# Mutating a minibinder against a siderophore-interacting protein

The target is a siderophore-interacting protein from Streptosporangiales, possibly a single domain of it: MARTMRDRLFGKYAMEGTVTVAEQVTSAMRRIRLETSQPVAFPYTPGQPVRIQLKDPLSVLGLLRPADTLRTYTIWDLDPARTAIELRIHLYDGDGIGLTWARAARPRNRVTFW

The starting design is an 80-residue minibinder: SNNNFHLSLQDAQEMLQILKEDPGDVAMADLFISMVTMARDVELIKALSPEEKEIAIRTFAKYGTPEEKRIFRELMAKAQ

Backbone model:
């Protein structure tokens, strides 16, 4: 019951996107472009965060460590059609899940975000 | 520009009910916080019950960023 309600709420408010560009802008800066099939539902404000789900929250790891499935990124730009989201990600030294994703992201990777 | 985003009262209340039953649901807490701060709907906040407001306050206190907490405090003040 609660899980069905939970799934419906995420289905209504979370969005699906595809990485269409993933490239180094500098040695420490990664550009990632996400595109959606439908315009994003939220208003865009410069600097607005987006939360990207990096692992399935229903996997064993996601159920045990839910915070490890999410990372927050700042939206650098949103196109007028609201279907293309630009991210600029600073690559600190480290191996956290968000940095690993940012380094490994490639065109055609799929993401869930809000 | 104009904000066309809408978080329905019923959906907000369902999120809060889930968080009442499982306060450690970080993903639901993040969803709720994101939707409330994007909607910035003072009338939605006014419509929440005292218990629902308490759950929202605790959720923002535990999981909100400093900016999200500031936005929520402003919404709560306007809803008084």
């Amino acid at each position: 019951m609660a899980r069905t309600m939970r799934d419906r709420l995420f289905g209504k408010y979370a969005m699906e996107g595809t990485v269409t560009v993933a490239e180094q802008v500098t040695s420490a800066m990664r550009r990632i472009r996400l595109e959606t099939s439908q315009p994003v539902a939220f208003p865009y404000t410069p600097g607005q965060p987006v939360r990207i789900q990096l692992k399935d929250p229903l996997s064993v790891l996601g159920l045990l460590r839910p915070a490890d499935t999410l990372r927050t990124y700042t939206i650098w730009d949103l196109d007028p059609a609201r279907t293309a989201i630009e991210l600029r990600i600073h690559l600190y030294d480290g191996d956290g899940i968000g940095l690993t994703w940012a380094r490994a992201a490639r065109p055609r990777n799929r993401v869930t975000f809000w | 520009s104009n904000n066309n985003f809408h978080l329905s009262l019923q959906d907000a209340q369902e999120m809060l009910q889930i968080l009442k039953e499982d306060p450690g649901d970080v993903a639901m807490a993040d969803l709720f916080i994101s939707m409330v701060t994007m909607a910035r709907d003072v009338e939605l906040i006014k419509a929440l019950s005292p218990e629902e407001k308490e759950i929202a306050i605790r959720t923002f206190a535990k999981y909100g960023t400093p900016e999200e907490k500031r936005i929520f405090r402003e919404l709560m003040a306007k809803a008084q």

The site has a helical part and a neighbouring surface of strands and loops. In the helical part, target M5, L9, F10 and Y13 offer nonpolar surface, edged by the positive charges of R6, R8 and K12. The neighbouring surface includes target A41, F42, R51, L70 and W114. The binder's first helix lies against the helical part, and its second helix spans both regions.

All structures and binding effects described here are predicted by computation, and none has been measured. Each mutant is built on the running best and compared with it, beginning with the starting design.

## 1. F5Y, M28K and L31W

Binder F5, in the N-terminal loop, rests on target Y13 and A41. In the second helix, M28 touches target R6, L9 and F10, and L31 touches L9, F10 and W114.

Predicted binding is far weaker, and the mutant is dropped. No reliable pose emerges, so there are no new contacts to read. A lysine beside target R6 and a bulky tryptophan in the nonpolar patch are both plausible problems, but the three mutations cannot be separated.

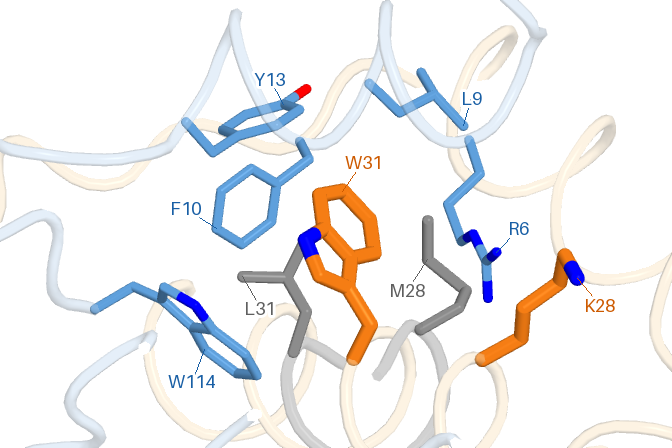
Binder mutations L31W and M28K beside target R6, L9, F10, Y13 and W114, with old side chains in gray, new ones in orange and target residues in blue. Throughout, dashed lines are the polar contacts of just the one model drawn; a bond that most other predictions lack is treated as absent in the text.

## 2. M38R

Binder M38, in the second helix, lies against target F42.

The mutant outperforms in silico and becomes the running best. R38 keeps the F42 contact and adds a hydrogen bond to the backbone of target W114. Binder D30 also gains a hydrogen bond to W114, and L31 reaches target Y13. Arginine probably suits this spot because its long stem can cover the aromatic ring while its tip donates hydrogen bonds.

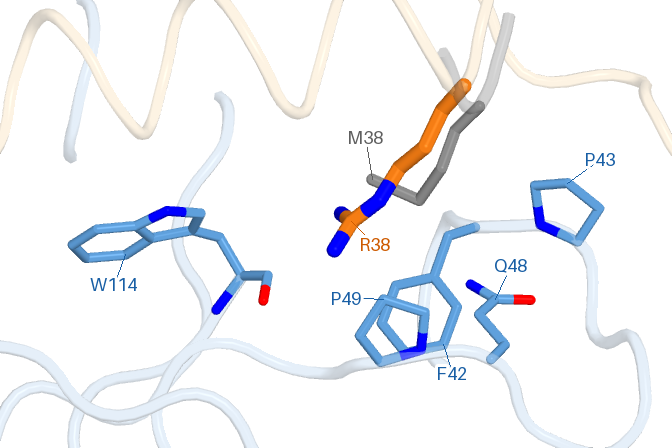
M38R with target F42, P43, Q48, P49 and W114.

## 3. M15P and L31V

Binder M15, in the first helix, covers target L9 and Y13, while L31 meets F10, Y13 and W114.

Predicted binding is weaker, so neither mutation is kept. The pose shifts, leaving P15 on target L9 alone and V31 on L9 and W114. Neither reaches Y13. Proline may distort the helix, and valine may be too short to fill the patch.

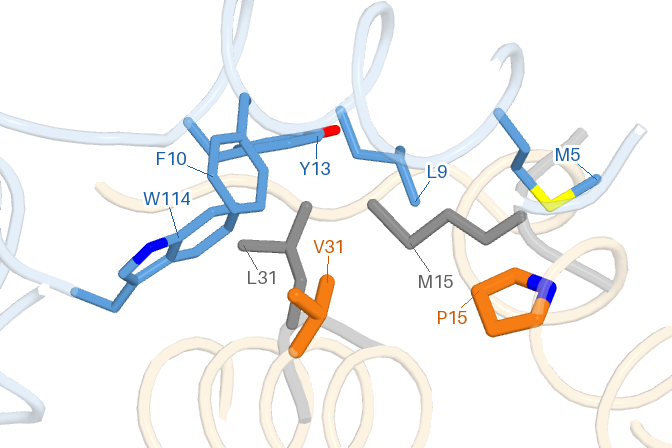
L31V and M15P with target M5, L9, F10, Y13 and W114.

## 4. N4D and D30Q

Binder N4 has no lasting contact with the target. D30, in the second helix, forms a salt bridge with target R51, touches L70 and hydrogen-bonds to W114.

Predicted binding is stronger, and both mutations carry forward. D4 has no steady partner, and Q30 simply rests against target R51. Elsewhere, binder F5 picks up target A41 and binder A27 picks up W114. The contacts offer no clear explanation, since the gain comes despite a lost salt bridge.

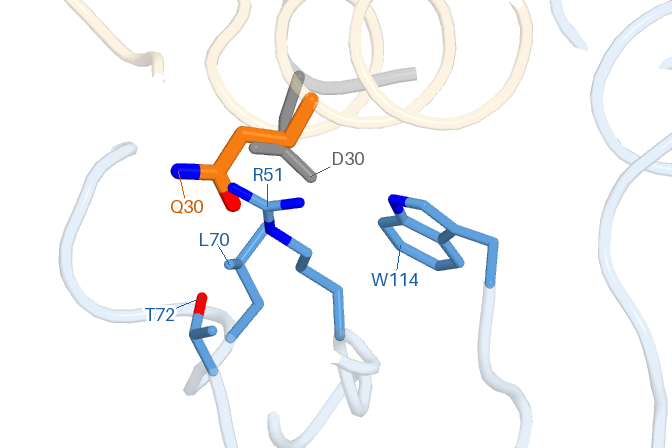
D30Q with target R51, L70, T72 and W114.

## 5. V26L and R38E

Binder V26, early in the second helix, sits on target loop residues P66 and A67. R38 lies on target F42.

This mutant underperforms badly in silico and is discarded. L26 keeps the same partners, whereas E38 leaves F42 and hydrogen-bonds to target Q48. Glutamate is shorter than arginine and cannot donate to backbone carbonyls, making it a likely cause, though the larger leucine may contribute.

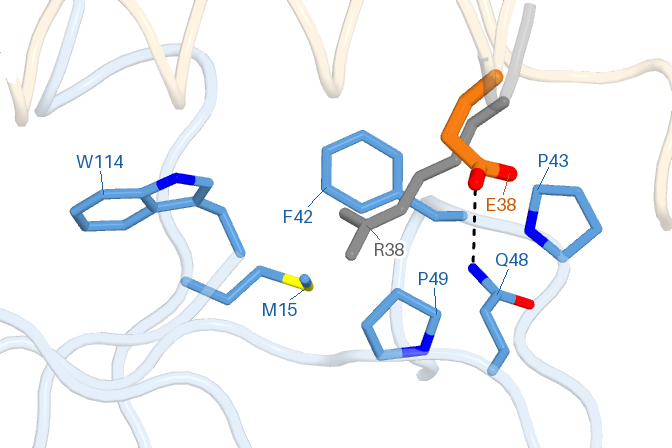
R38E with target M15, F42, P43, Q48, P49 and W114.

## 6. S8G and A27S

Binder loop residue S8 only grazes target K12 and Y13. A27, in the second helix, nestles against target F10 and W114.

Predicted binding is essentially unchanged, and the running best stands. G8 still brushes Y13, while S27 keeps both aromatic partners and adds a hydrogen bond to target Q53. That bond may only repay the cost of taking a hydroxyl out of water.

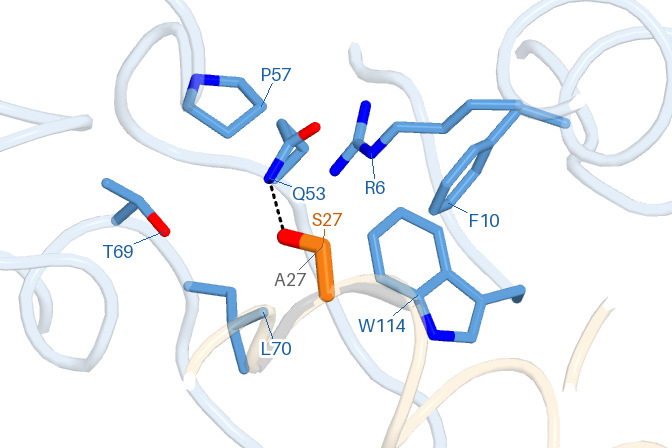
A27S with target R6, F10, Q53, P57, L70 and W114.

## 7. K53R

Binder K53, in the fourth helix, makes no regular contact with the target.

The mutant performs about equally in silico and is not kept. R53 has no steady partner either, so exchanging one positive side chain for another probably leaves the interface undisturbed.

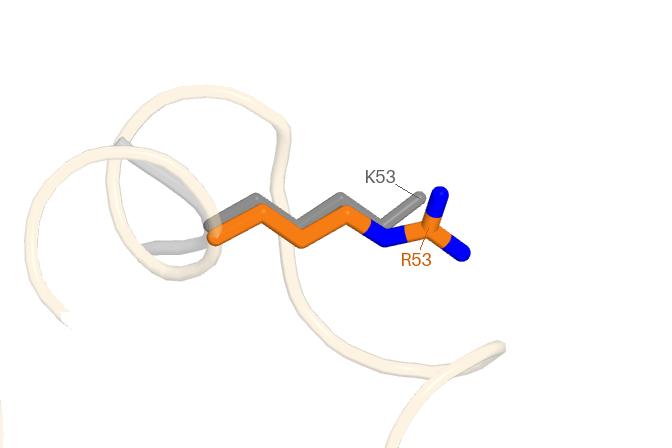
K53R, with no target residue near enough to be drawn.

## 8. L7F

Binder L7, in the N-terminal loop, leans on target Y13.

Predicted binding holds level, and leucine stays. F7 leans on the same tyrosine, and binder A27 picks up target P57. The larger ring finds no further partner, which may be why it adds nothing.

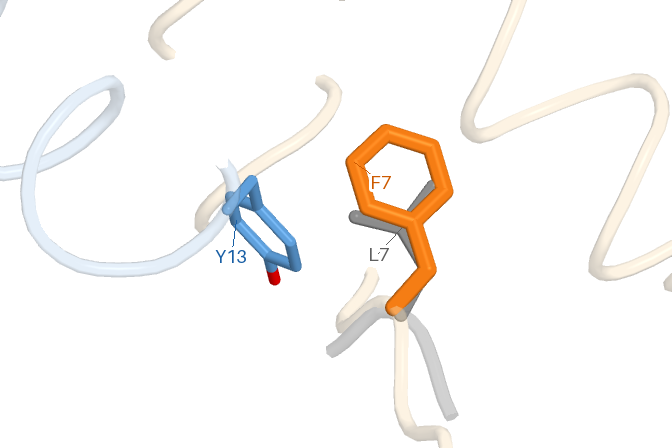
L7F with target Y13.

## 9. L31M and E67Y

Binder L31 lies among target F10, Y13 and W114. E67, in the fifth helix, has no stable target contact.

The pair outperforms in silico, giving a new running best. M31 retains all three partners and adds target A14. Y67 spreads across target T45, G47, Q48 and P49. The binder's N-terminal loop also engages, with backbone hydrogen bonds from N2 to target R82 and from D4 to A41. A flat ring suits a loop containing glycine and proline, so tyrosine is the likelier contributor, although it is not tested alone.

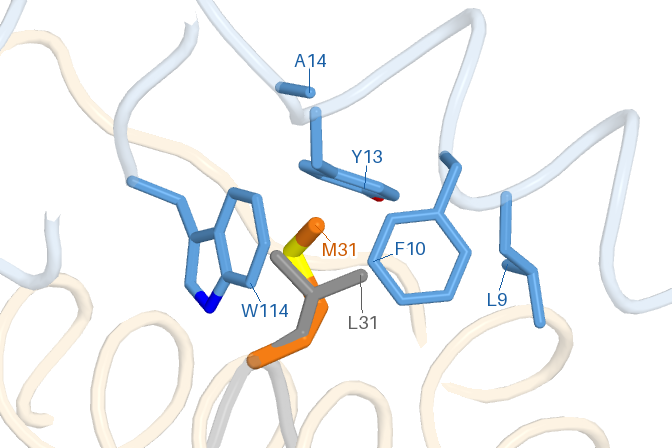
L31M with target L9, F10, Y13, A14 and W114.

## 10. E14D, M31L and R38M

Binder E14, in the first helix, touches target M5 and forms a salt bridge with R8. M31 contacts target F10, Y13, A14 and W114. R38 covers target F42 and bonds to the W114 backbone.

Predicted binding weakens, and all three are set aside. D14 preserves both interactions, L31 trades Y13 and A14 for L9, and M38 keeps only F42. Because R38M undoes the gain of mutant 2, the missing arginine tip is the leading suspect.

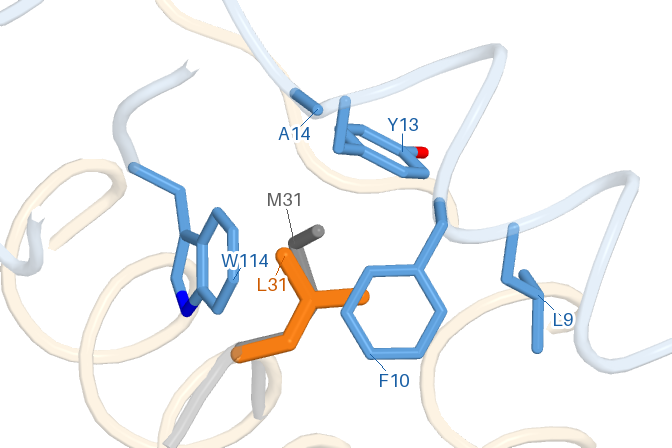
M31L with target L9, F10, Y13, A14 and W114.

## 11. R38Q

Only binder R38 changes here, with its stem on target F42 and its tip at the W114 backbone.

The mutant underperforms in silico, so arginine remains. Q38 still touches F42 but makes no backbone hydrogen bond, and binder N2 and D4 lose contacts with target R82 and A41. Polarity alone seems insufficient, and arginine's reach or charge probably matters.

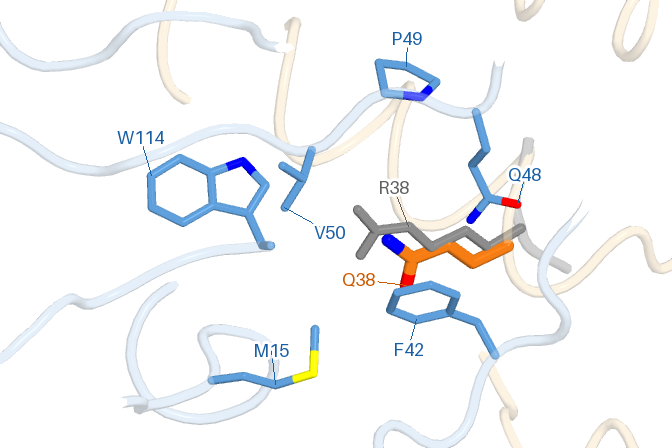
R38Q with target M15, F42, Q48, P49, V50 and W114.

## 12. E14L and R38I

Binder E14 touches target M5 and pairs with R8, while R38 spans target F42 and the W114 backbone.

With both positions nonpolar, predicted binding is weaker, and the mutant is dropped. L14 lies on target M5 and L9, and I38 on A41 and F42. The salt bridge and the hydrogen bond are gone, and binder D4 slips off A41. The added nonpolar contact apparently fails to cover these losses.

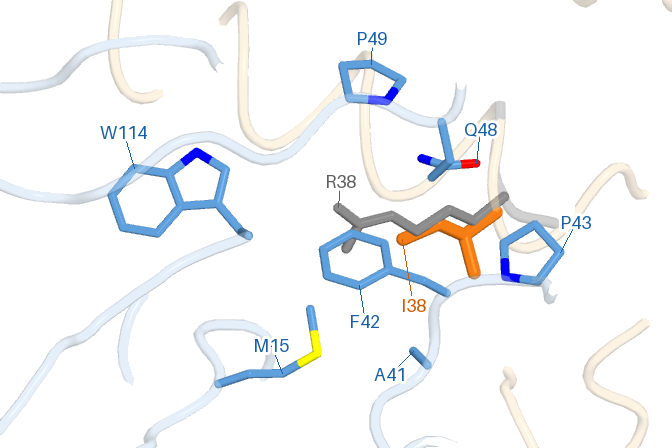
R38I with target M15, A41, F42, P43, Q48, P49 and W114.

## 13. V26F and M31L

Binder V26 touches target A67, and M31 sits against F10, Y13, A14 and W114.

Predicted binding is much weaker, and the running best is unchanged. F26 contacts target P66, A67 and L70, while L31 settles on L9, F10 and W114. Binder Y63 loses its backbone hydrogen bond to target R51, and Y67 loses T45. The ring may wedge the helix out of place. Mutant 5 also enlarges position 26 and fares badly, though neither isolates that change.

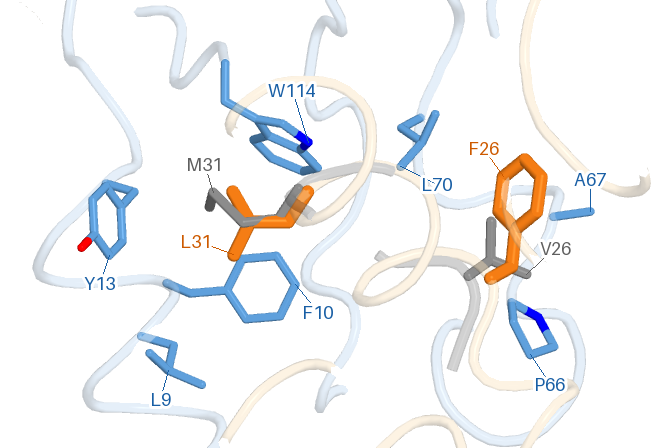
M31L and V26F with target L9, F10, Y13, P66, A67, L70 and W114.

## 14. D4L

Binder D4 rests on target A41, and their backbones share a hydrogen bond.

In silico the mutant is on a par with the running best, so aspartate stays. L4 keeps both interactions. A bond between backbones needs no particular side chain, which probably explains the tolerance.

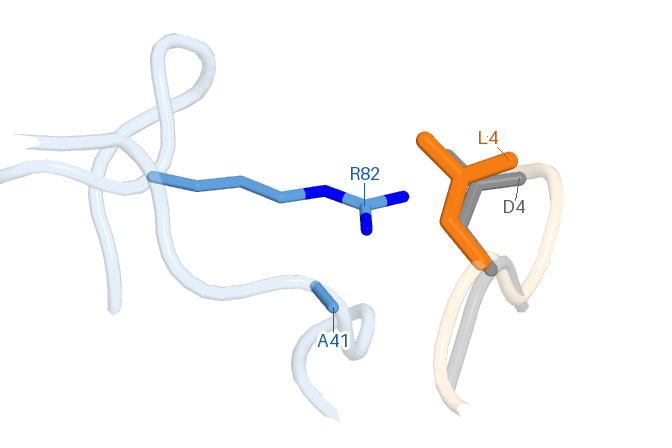
D4L with target A41 and R82.

## 15. E14D, I33T and T37A

Binder E14 contacts target M5 and R8. In the second helix, I33 just brushes target R51, and T37 has no persistent contact.

Predicted binding is stronger, and all three enter the running best. D14 keeps the M5 contact and the R8 salt bridge, T33 remains marginal, and A37 has no steady partner. Binder M35 newly touches target W114. Smaller side chains might let the helix settle better, but the contacts reveal little and no single mutation can be credited.

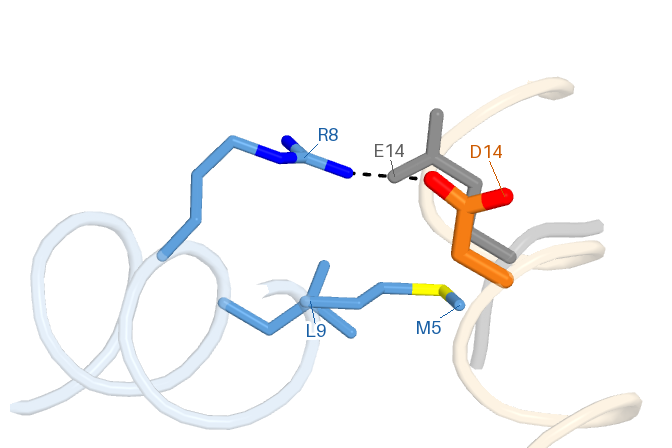
E14D with target M5, R8 and L9.

## 16. S8P, M31L and Q80N

Binder S8 skims target Y13, M31 contacts F10, Y13, A14 and W114, and the C-terminal Q80 has no steady partner.

This combination underperforms in silico and is not kept. P8 grazes target K12 and Y13, L31 moves to L9, F10 and W114, and N80 stays free. Binder D4 and F5 both lose their backbone hydrogen bonds to target A41, suggesting that proline constrains the loop unfavorably.

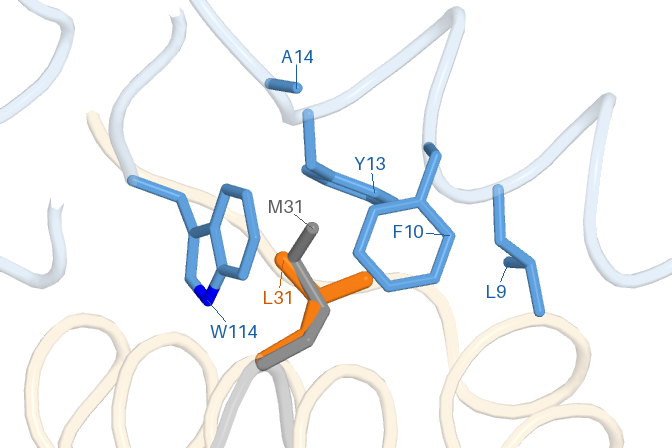
M31L with target L9, F10, Y13, A14 and W114.

## 17. N2L and L7E

The backbone of binder N2 hydrogen-bonds to target R82, and L7 lies on Y13.

Predicted binding barely moves, and both mutations are left behind. E7 gives up Y13 for a salt bridge with target K12. L2 has no lasting contact, and binder N3 and D4 come off target P43 and A41. The new charge pair may roughly offset the looser loop.

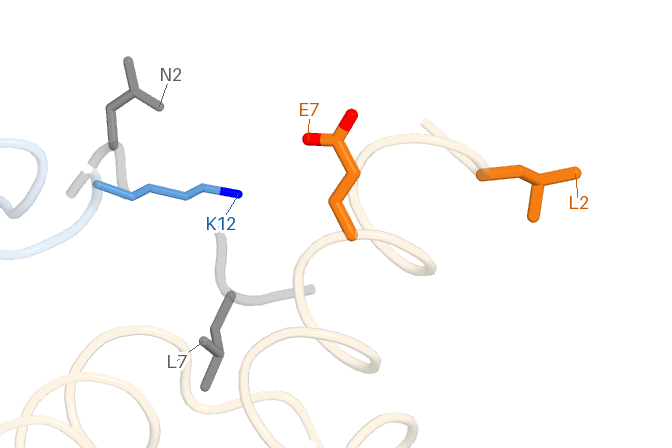
N2L and L7E with target K12, the old binder overlaid on the new pose.

## 18. M31L

Binder M31, which touches target F10, Y13, A14 and W114, now changes on its own.

The two designs perform alike in silico, and methionine is retained. L31 keeps all three aromatic partners and exchanges A14 for L9, while binder M35 loses W114. Either side chain appears to fill the patch. This points to the accompanying mutations as the cause of the losses in mutants 10, 13 and 16, and to E67Y for the gain in mutant 9, although the backgrounds differ.

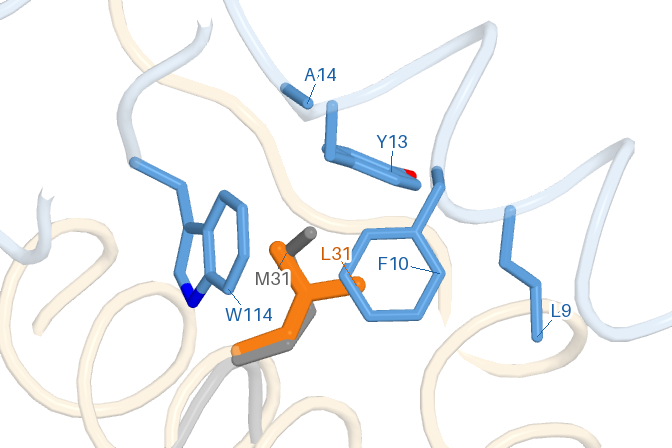
M31L with target L9, F10, Y13, A14 and W114.

## 19. D25E and Y67K

Binder loop residue D25 forms a salt bridge with target R6. Y67 covers target T45, G47, Q48 and P49.

Predicted binding is far weaker, and the mutant is discarded. E25 keeps the salt bridge. K67 hydrogen-bonds to target T45 and the P46 backbone and touches G47, but no longer covers Q48 or P49. Binder N2 and D4 also lose their hold on the target. Removing the ring is the likelier cause, though D25E is not tested separately.

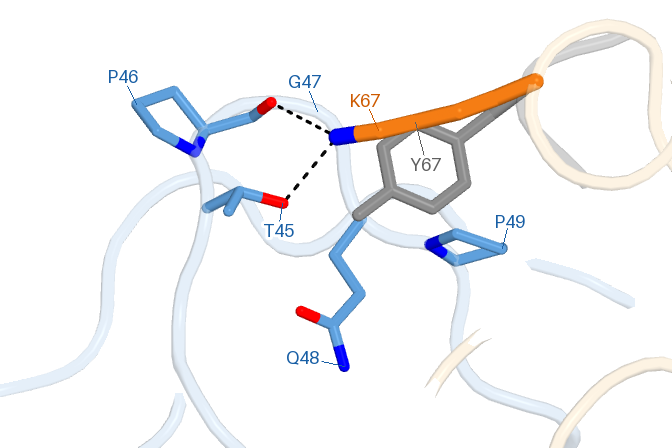
Y67K with target T45, P46, G47, Q48 and P49.

## What this target wants from a binder

The best design overall is mutant 15, which carries N4D, E14D, D30Q, L31M, I33T, T37A, M38R and E67Y. It far outperforms the starting design in silico, and its interface is predicted with confidence.

Its sequence is: SNNDFHLSLQDAQDMLQILKEDPGDVAMAQMFTSMVARARDVELIKALSPEEKEIAIRTFAKYGTPYEKRIFRELMAKAQ

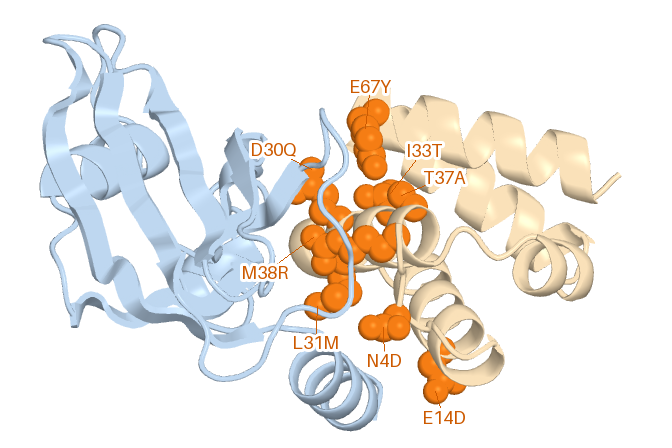
The whole final complex, with the target in pale blue, the binder in pale orange and side chains that differ from the start as orange spheres.

The predictions favor a nonpolar core over target M5, L9, F10, Y13 and W114, supplied by binder M15, I18, A27, M28, M31 and M35. Position 31 accepts methionine or leucine. Around this core, acidic binder residues 11, 14 and 25 pair with target R6, R8 and K12, although these pairs are never removed in isolation. Neutral glutamine serves at position 30, with binder E68 still forming a salt bridge to target R51.

The clearest preference is arginine at binder position 38, which covers target F42 and hydrogen-bonds to the target backbone, at P49 in the final model. Tyrosine at 67, lying across the target loop from T45 to P49, also appears favored. The binder's N-terminal loop holds target A41 largely through its backbone and tolerates some side-chain changes.

The predictions argue against replacing R38. Less certainly, because these mutations come in groups, they disfavor larger residues at 26, lysine at 28 or 67, tryptophan or valine at 31, and proline at 8 or 15.